Designing a minibinder against a putative bacterial HTH-domain transcription regulator

The binder covers a stretch of this putative helix-turn-helix (HTH) transcription regulator that runs from a glutamate-rich helix, across an exposed loop, to a second helical patch where hydrophobic side chains lie beside acidic ones.

Target sequence: MQNTTKKGGKVTVIVEQRILDPNKYGQLLATVLPTAIESEQENERLLEEVKRLLKKSDNLSIEEEKLLNLLTELIESYEAKAYPIPIAAPHTVIQLLMDDRGLKQKDLMPILGSKGVTSEVVRGKRTPSKAQALALGEFFGVSPDLFTVSLEQDDSSLE

Starting binder, 64 residues: VRENIARIIFRSGFREAEYSEDYDLDEMEELIESFREEELDPEITETFRIDFLQLKRIKEERKQ

Folding the sequences together gives this model.
């Protein structure tokens, strides 16, 4: 459909067609050889390719943009596993956010319930319920997943 | 534009801050603010802030 890029004095409708040229993209793939990353050496190699593309950021072709997207997905997938950022327990997340925003436990009572339940959740004596996790996510403007218990191996029911 | 680029950049800074006693934590806070200014998904940038706040808390406890 029409894609109006700018409202103003010049009414130019640009029909942008972002079709990959298979020959150009194939050449990039053959040169860079991106694969699933299984080693730090491979990750470092692809990081250098990302750095080269970012230096050209105003001059990237459509094919280069798609390669950049692919490389960053591969790198993030590897680095998330190789260099995980520690996941804070739900009560730690609550405490960090309370401190950051100057909140007290009583400010969470409308979300969590009674004074006793609120104290137990904030202190980590009680895990937030699913309903409480959703409410906390909405209240703080963050993903509700931050307030749920991790079920790593227990939740990997692969067959 | 690029949540994965932001994640890669943040993780790189997080690792540097985690292992360097001289790392200026204000640089991480500025990085997170720059992602907010670039209109990254607020849930992503708030997650970065939570990770930063936890790191800051751990480093302060280690100084004792």
């Amino acid at each position: 459909m029409q894609n109006t890029t700018k409202k103003g004095g010049k009414v130019t409708v640009i029909v942008e067609q972002r079709i990959l040229d298979p020959n150009k993209y194939g050449q990039l793939l053959a040169t860079v050889l991106p694969t699933a990353i299984e080693s730090e050496q491979e990750n470092e190699r692809l990081l250098e390719e990302v750095k080269r593309l970012l230096k050209k950021s105003d001059n990237l072709s459509i094919e280069e943009e798609k390669l950049l997207n692919l490389l960053t997905e591969l790198i993030e997938s590897y680095e998330a596993k190789a260099y995980p950022i520690p996941i804070a327990a739900p009560h730690t997340v609550i405490q960090l956010l309370m401190d950051d925003r100057g909140l007290k436990q009583k400010d969470l009572m409308p979300i969590l319930g009674s004074k006793g339940v609120t104290s137990e959740v904030v202190r980590g004596k009680r895990t937030p319920s699913k309903a409480q996790a959703l409410a906390l996510g909405e209240f703080f403007g963050v993903s509700p997943d931050l307030f749920t218990v991790s079920l790593e191996q227990d939740d990997s029911s692969l067959e | 534009v690029r949540e994965n680029i932001a994640r890669i950049i943040f993780r790189s800074g997080f690792r540097e801050a985690e292992y360097s006693e001289d790392y200026d934590l204000d640089e991480m806070e500025e990085l997170i603010e720059s992602f907010r200014e670039e209109e990254l998904d607020p849930e992503i940038t708030e997650t970065f802030r939570i990770d930063f706040l936890q790191l800051k808390r751990i480093k302060e406890e280690r100084k004792q």

Binder helix 1 lies along the target's T72, I75, E76 and E79 and reaches the loop carrying Y83, I85 and P86. Binder helix 3 covers the target's V93, L96, L97, D100 and V142. Every structure here, and every gain, loss or lack of change, is a computed estimate, not a measurement. Mutations are always in the binder, and each design is compared with the parent sequence, meaning the best one so far.

1. I5M+R11H+E46I is predicted to impair binding severely. In the parent sequence, I5 rests on target L54 and T72, R11 forms a salt bridge with target E76, and E46 forms another with target R101. Isoleucine cannot make an ion pair and histidine is mostly uncharged, so losing both bridges is a plausible cause, though the design yields no reliable complex to check.

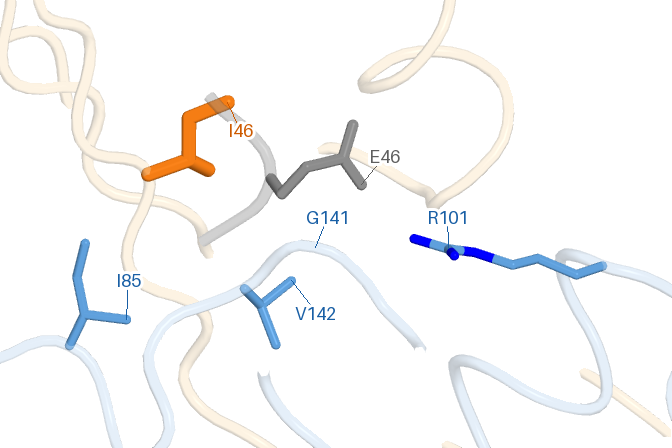
E46I near target R101 and V142, overlaid on the parent pose, with the old side chain gray, the new one orange and target residues blue. Throughout, dashed lines are the polar contacts of just the one model drawn; some don't hold up in repeat predictions, and the text doesn't count them.

2. R15S+R49E+Q54Y is expected to be a much weaker binder. The model cannot place it with confidence, so only the old contacts are a guide. Binder R15 lies against target Y83, R49 pairs with target D100, and Q54 hydrogen-bonds to the backbone of target P86. R49E would turn an attraction into a repulsion, but the other mutations may contribute too.

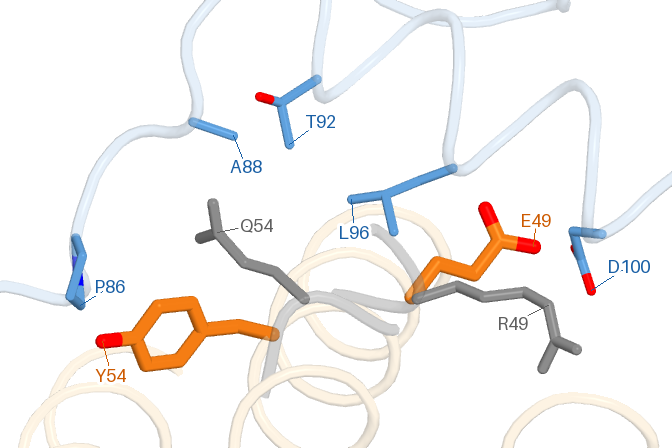
Q54Y and R49E overlaid on the parent pose, near target P86, L96 and D100.

3. I8A+F14M+E43R is predicted to be tolerated. The small A8 keeps target T72 but loses I75, and M14 keeps target I85 but loses P86. Meanwhile R43 gains a salt bridge to target E138 and a hydrogen bond to the V142 backbone. Gains and losses may cancel, and the parent sequence stays.

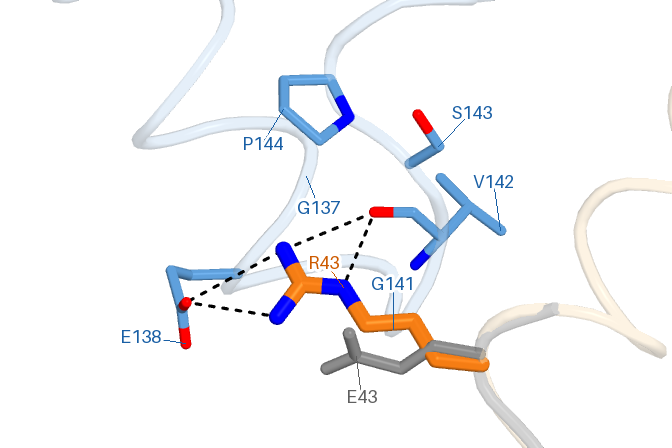
E43R beside target E138, G141 and V142, with the old binder overlaid on the new pose.

4. I5L+S12R+E46D is predicted to improve binding. Binder S12 had no steady partner, whereas R12 reaches target E79, a sensible match for this acidic surface. The shorter D46 gives up the bridge to target R101 but stays on V142 and hydrogen-bonds to the S143 backbone. L5 still touches target L54. Either new polar contact could explain the gain, and all three mutations enter the parent sequence.

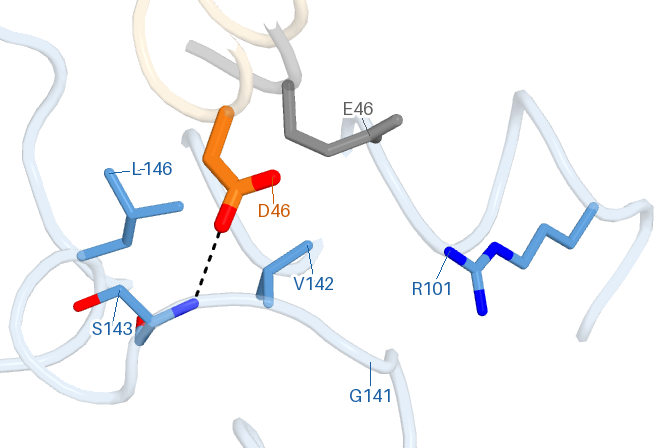
E46D among target R101, V142 and S143.

5. V1M+I50V+Q54L leaves predicted binding about where it was. M1 touches target L68 and N69 just as valine did. Binder V50, one carbon shorter than isoleucine, keeps target V93 and L146 but loses L97, while the leucine at binder position 54 finds target L96, which glutamine only grazed. This looks like an even trade of hydrophobic contact, and nothing is carried forward.

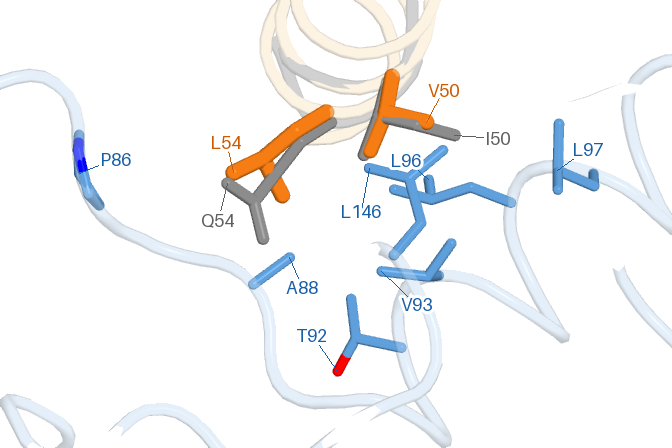
I50V and Q54L facing target V93, L96, L97 and L146.

6. N4F+L53F+R57Q is far less likely to bind, by the model, and produces no dependable pose. In the parent sequence, N4 sits against target T72 and E76, L53 against target L96 and D100, and R57 on target L96 with a hydrogen bond to Q95. The rings may be too bulky for these sites, and glutamine removes a positive charge from an acidic neighborhood.

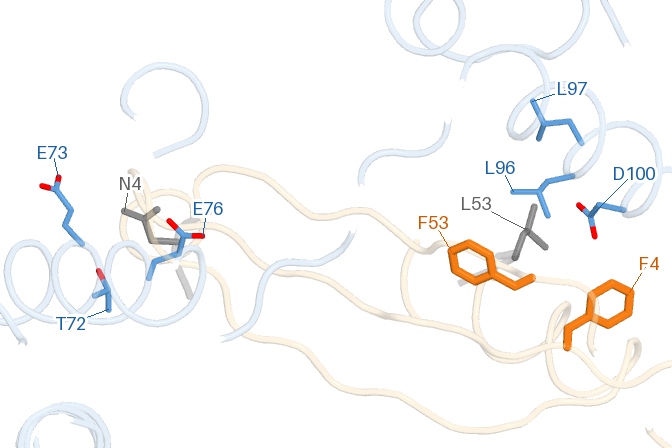
N4F and L53F overlaid on the parent pose, near target T72, E76, L96 and D100.

7. With L5M+R15M+L53Y, the prediction is a large loss of binding. The mutated residues originally contact target L54, Y83 and the L96/D100 pair, respectively, and no trustworthy pose shows what replaces those contacts. A second aromatic at binder position 53 supports the idea of limited room, but methionine at 5 and loss of R15 have also appeared in designs that fared badly.

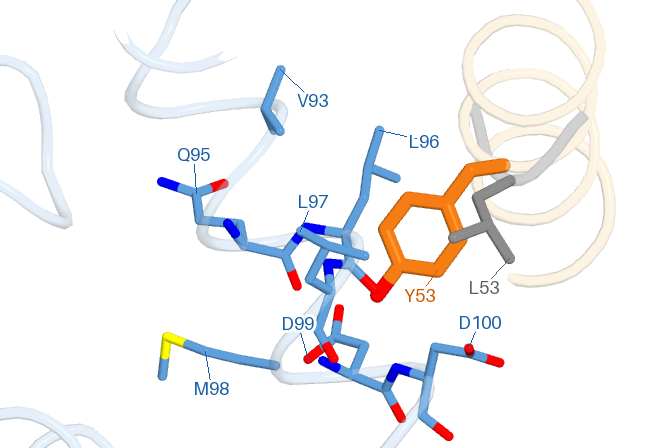
L53Y overlaid on the parent pose, beside target L96, L97 and D100.

8. I8E+F10L+R11H is predicted to be very damaging. Binder I8 lay on target T72, I75 and E76, and E8 brings a negative charge close to target E79. L10 hardly reaches target I85, which phenylalanine covered. H11 retains plenty of contact, including the hydrogen bond to the target's Y83 backbone, but its salt bridge with E76 becomes a hydrogen bond. Making helix 1 more negative against an acidic helix is a likely problem.

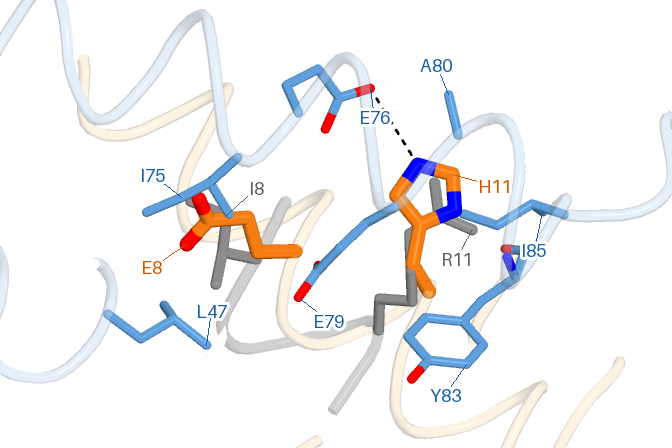
R11H and I8E near target I75, E76, E79 and Y83.

9. F14H+R15Q+R57H is expected to bind far more weakly. Binder F14 normally covers target I85, R15 leans on Y83, and R57 meets Q95 and L96. The design swaps a hydrophobic ring for a polar one and removes two arginines facing a negatively charged target. With no credible model of the complex, these effects cannot be separated.

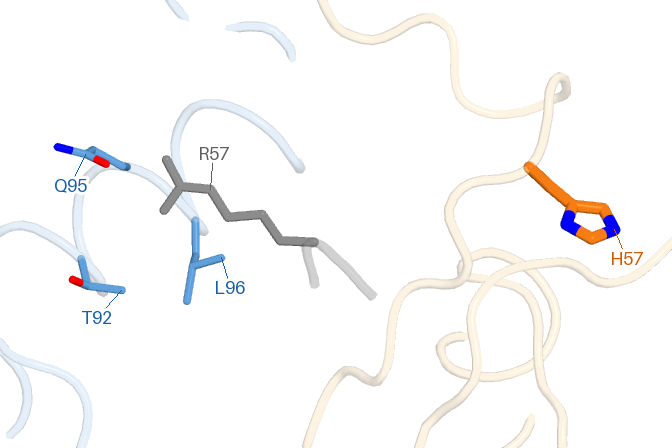
R57H overlaid on the parent pose, near target T92, Q95 and L96.

10. N4T+R11L+E43T is predicted to impair binding. T4 keeps asparagine's contacts with target T72 and E76, and T43 removes a negative charge near target D145, so neither looks harmful. L11 touches target E79 and I85 but loses both the E76 salt bridge and the Y83 backbone hydrogen bond, which makes it the main suspect.

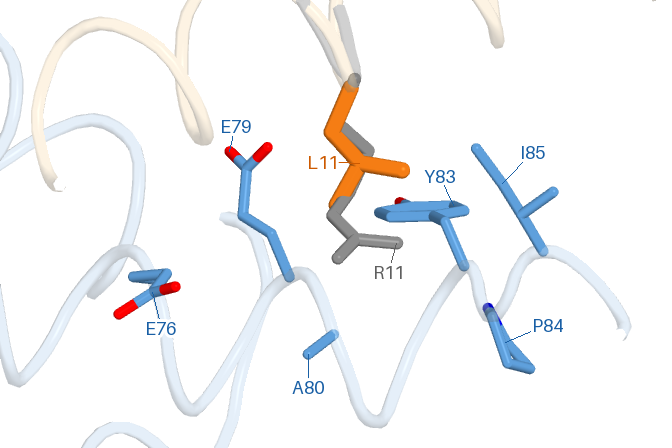
R11L among target E76, E79, Y83 and I85.

11. R2S+F14W+T47Q is expected to be a stronger binder. Where F14 touched only target I85, the larger W14 spans I85 and P86, and binder Q54 regains its hydrogen bond to the P86 backbone. S2 and Q47 merely brush the target. Better coverage of the loop is the most natural explanation, though tryptophan is not tested alone. This design becomes the parent sequence.

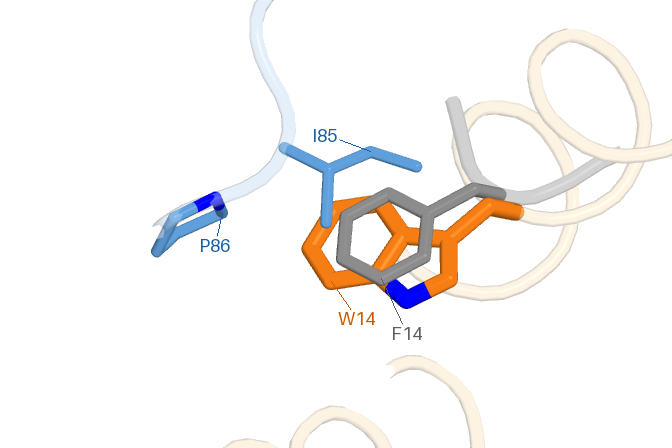
F14W against target I85 and P86.

12. E43D+Q54L+E60K makes no clear difference to predicted binding. Binder position 54 trades its hydrogen bond to the target's P86 backbone for hydrophobic contact with P86 and L96. D43 only skims target S143, and position 60 has no steady partner before or after. Binder R57 loses the salt bridge it makes to target D99 in the parent sequence, without evident cost. The parent sequence is unchanged.

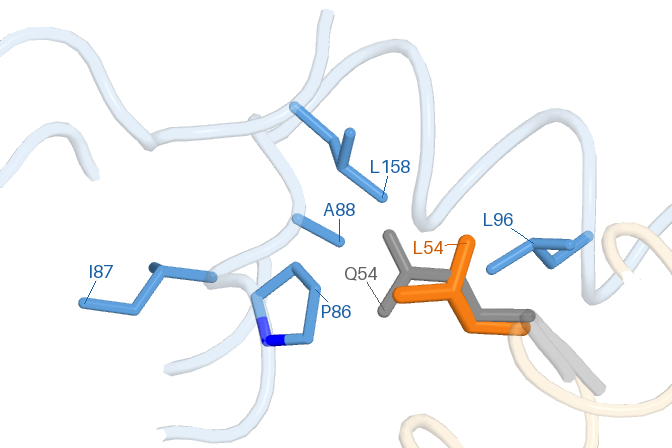
Q54L near target P86, A88 and L96.

13. By the model, I9M+G13M+I50V is about as likely to bind as the parent sequence, which is kept. Binder positions 9 and 13 make no lasting target contact with either the old or the new side chains. V50 again drops target L97 while holding V93 and L146, so that last bit of reach appears dispensable.

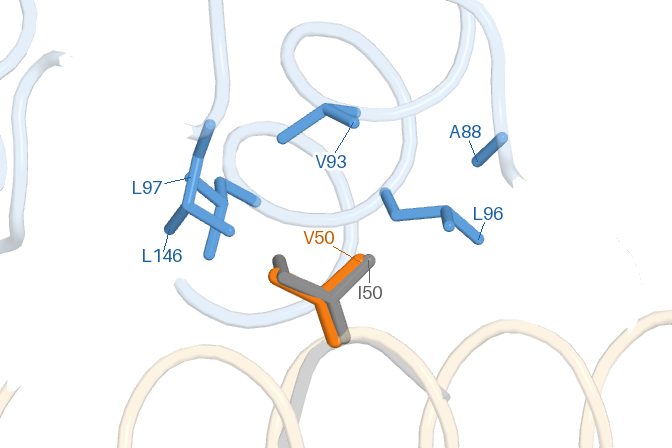
I50V beside target V93, L97 and L146.

14. R7I+F10L+I50V is predicted to be damaging. I7 still touches target E76 but offers it no positive charge, and L10 loses the contact phenylalanine made with target I85. V50 behaves as it did in design 13, where it was tolerated, so the cost probably comes from one or both helix 1 mutations.

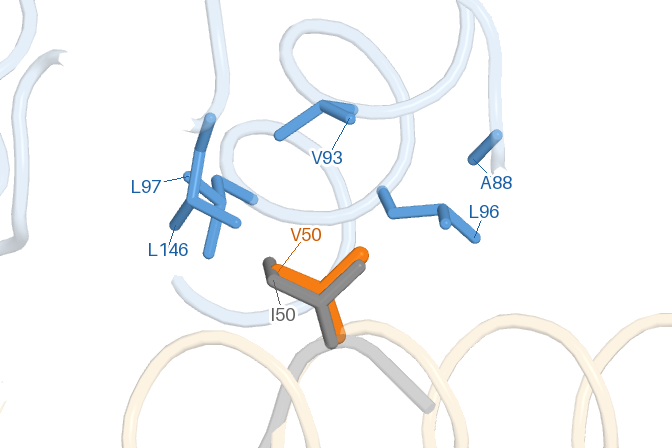
I50V with target A88, V93, L96, L97 and L146 around it.

15. For E43D+I50V+Q54L, predicted binding is essentially unchanged. D43 sits near the like-charged target D145, as glutamate did. V50 lets go of target L97, and the binder's new leucine again exchanges a backbone hydrogen bond for contact with target P86 and L96. These mutations seem tolerated together as well, and the parent sequence remains.

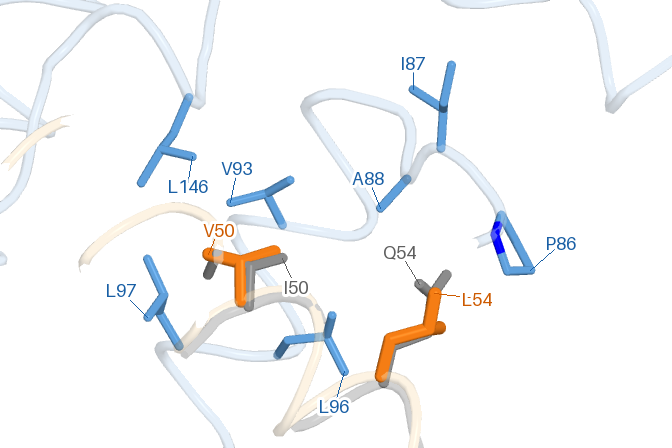
I50V and Q54L near target P86, V93, L96 and L146.

16. R11K+R12M+R57Q is expected to be a weaker binder. K11 keeps the charge and hydrogen-bonds to the target backbone at E79 and Y83, yet misses the E76 salt bridge. M12 forfeits the bridges that R12 makes to target E44 and E79. Q57 stays on target L96 but loses D99. Each mutation removes ion pairing, so the cost may be shared.

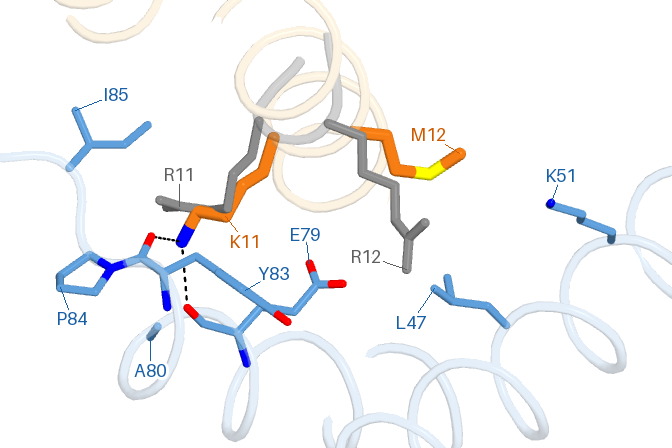
R11K and R12M near target L47, K51, E79 and Y83.

17. R11L+R15I+D51R is predicted to impair binding greatly. L11 touches target E76 and E79 without arginine's salt bridge or backbone hydrogen bond. I15 contacts target E79 instead of Y83, and R51 scarcely meets target I85, where aspartate sat. All three loosen their hold on the loop, which may be why this fares worse than design 10, the other R11L design.

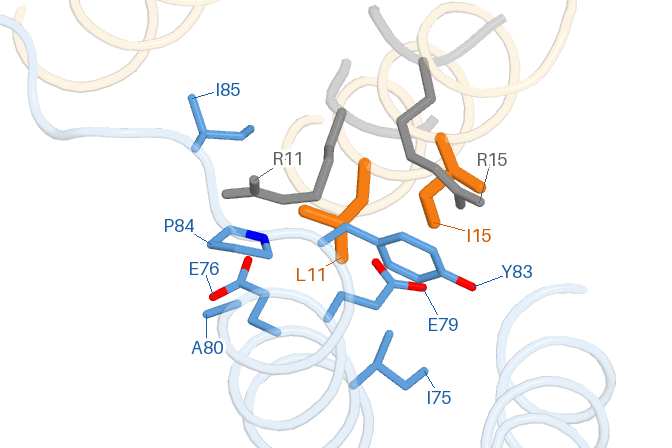
R11L and R15I near target E76, E79, Y83 and I85.

The best design overall is design 11, which carries R2S+I5L+S12R+F14W+E46D+T47Q relative to the start. It is predicted to bind better than the starting binder, and its interface is modelled with confidence.

Final sequence: VSENLARIIFRRGWREAEYSEDYDLDEMEELIESFREEELDPEITDQFRIDFLQLKRIKEERKQ

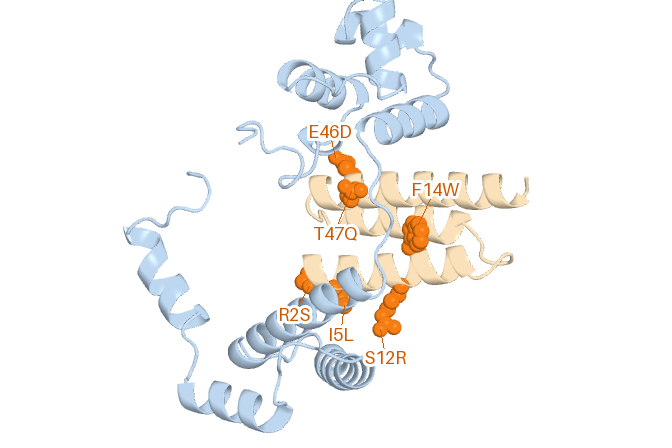
The final complex, with the target pale blue, the binder pale orange and the side chains that differ from the start as orange spheres.

So what does this target want? Mutations always came in threes, so single-position preferences are inferences. Above all, the predictions favor arginines facing its acidic residues: binder R11 on target E76 and the Y83 backbone, R12 on target E44 and E79, R49 on target D100, and R57 beside target L96 and D99. Every design that replaces R11, even with lysine, fares worse, as does every one that replaces R15, the partner of target Y83.

The target's I85 and P86 appear to suit aromatic cover from binder F10 and W14. Aliphatic side chains fit elsewhere, with binder L5 and I8 on the T72 side, isoleucine or valine at 50 against target V93 and L146, and L53 on target L96. Binder D46 supplies a hydrogen bond to the target's S143 backbone, while position 54 accepts glutamine or leucine and position 43 is permissive.

The predictions argue against acidic residues at binder positions 8 and 49, aromatic rings at 53, leucine at 10, and stripping arginines from the face that meets the target.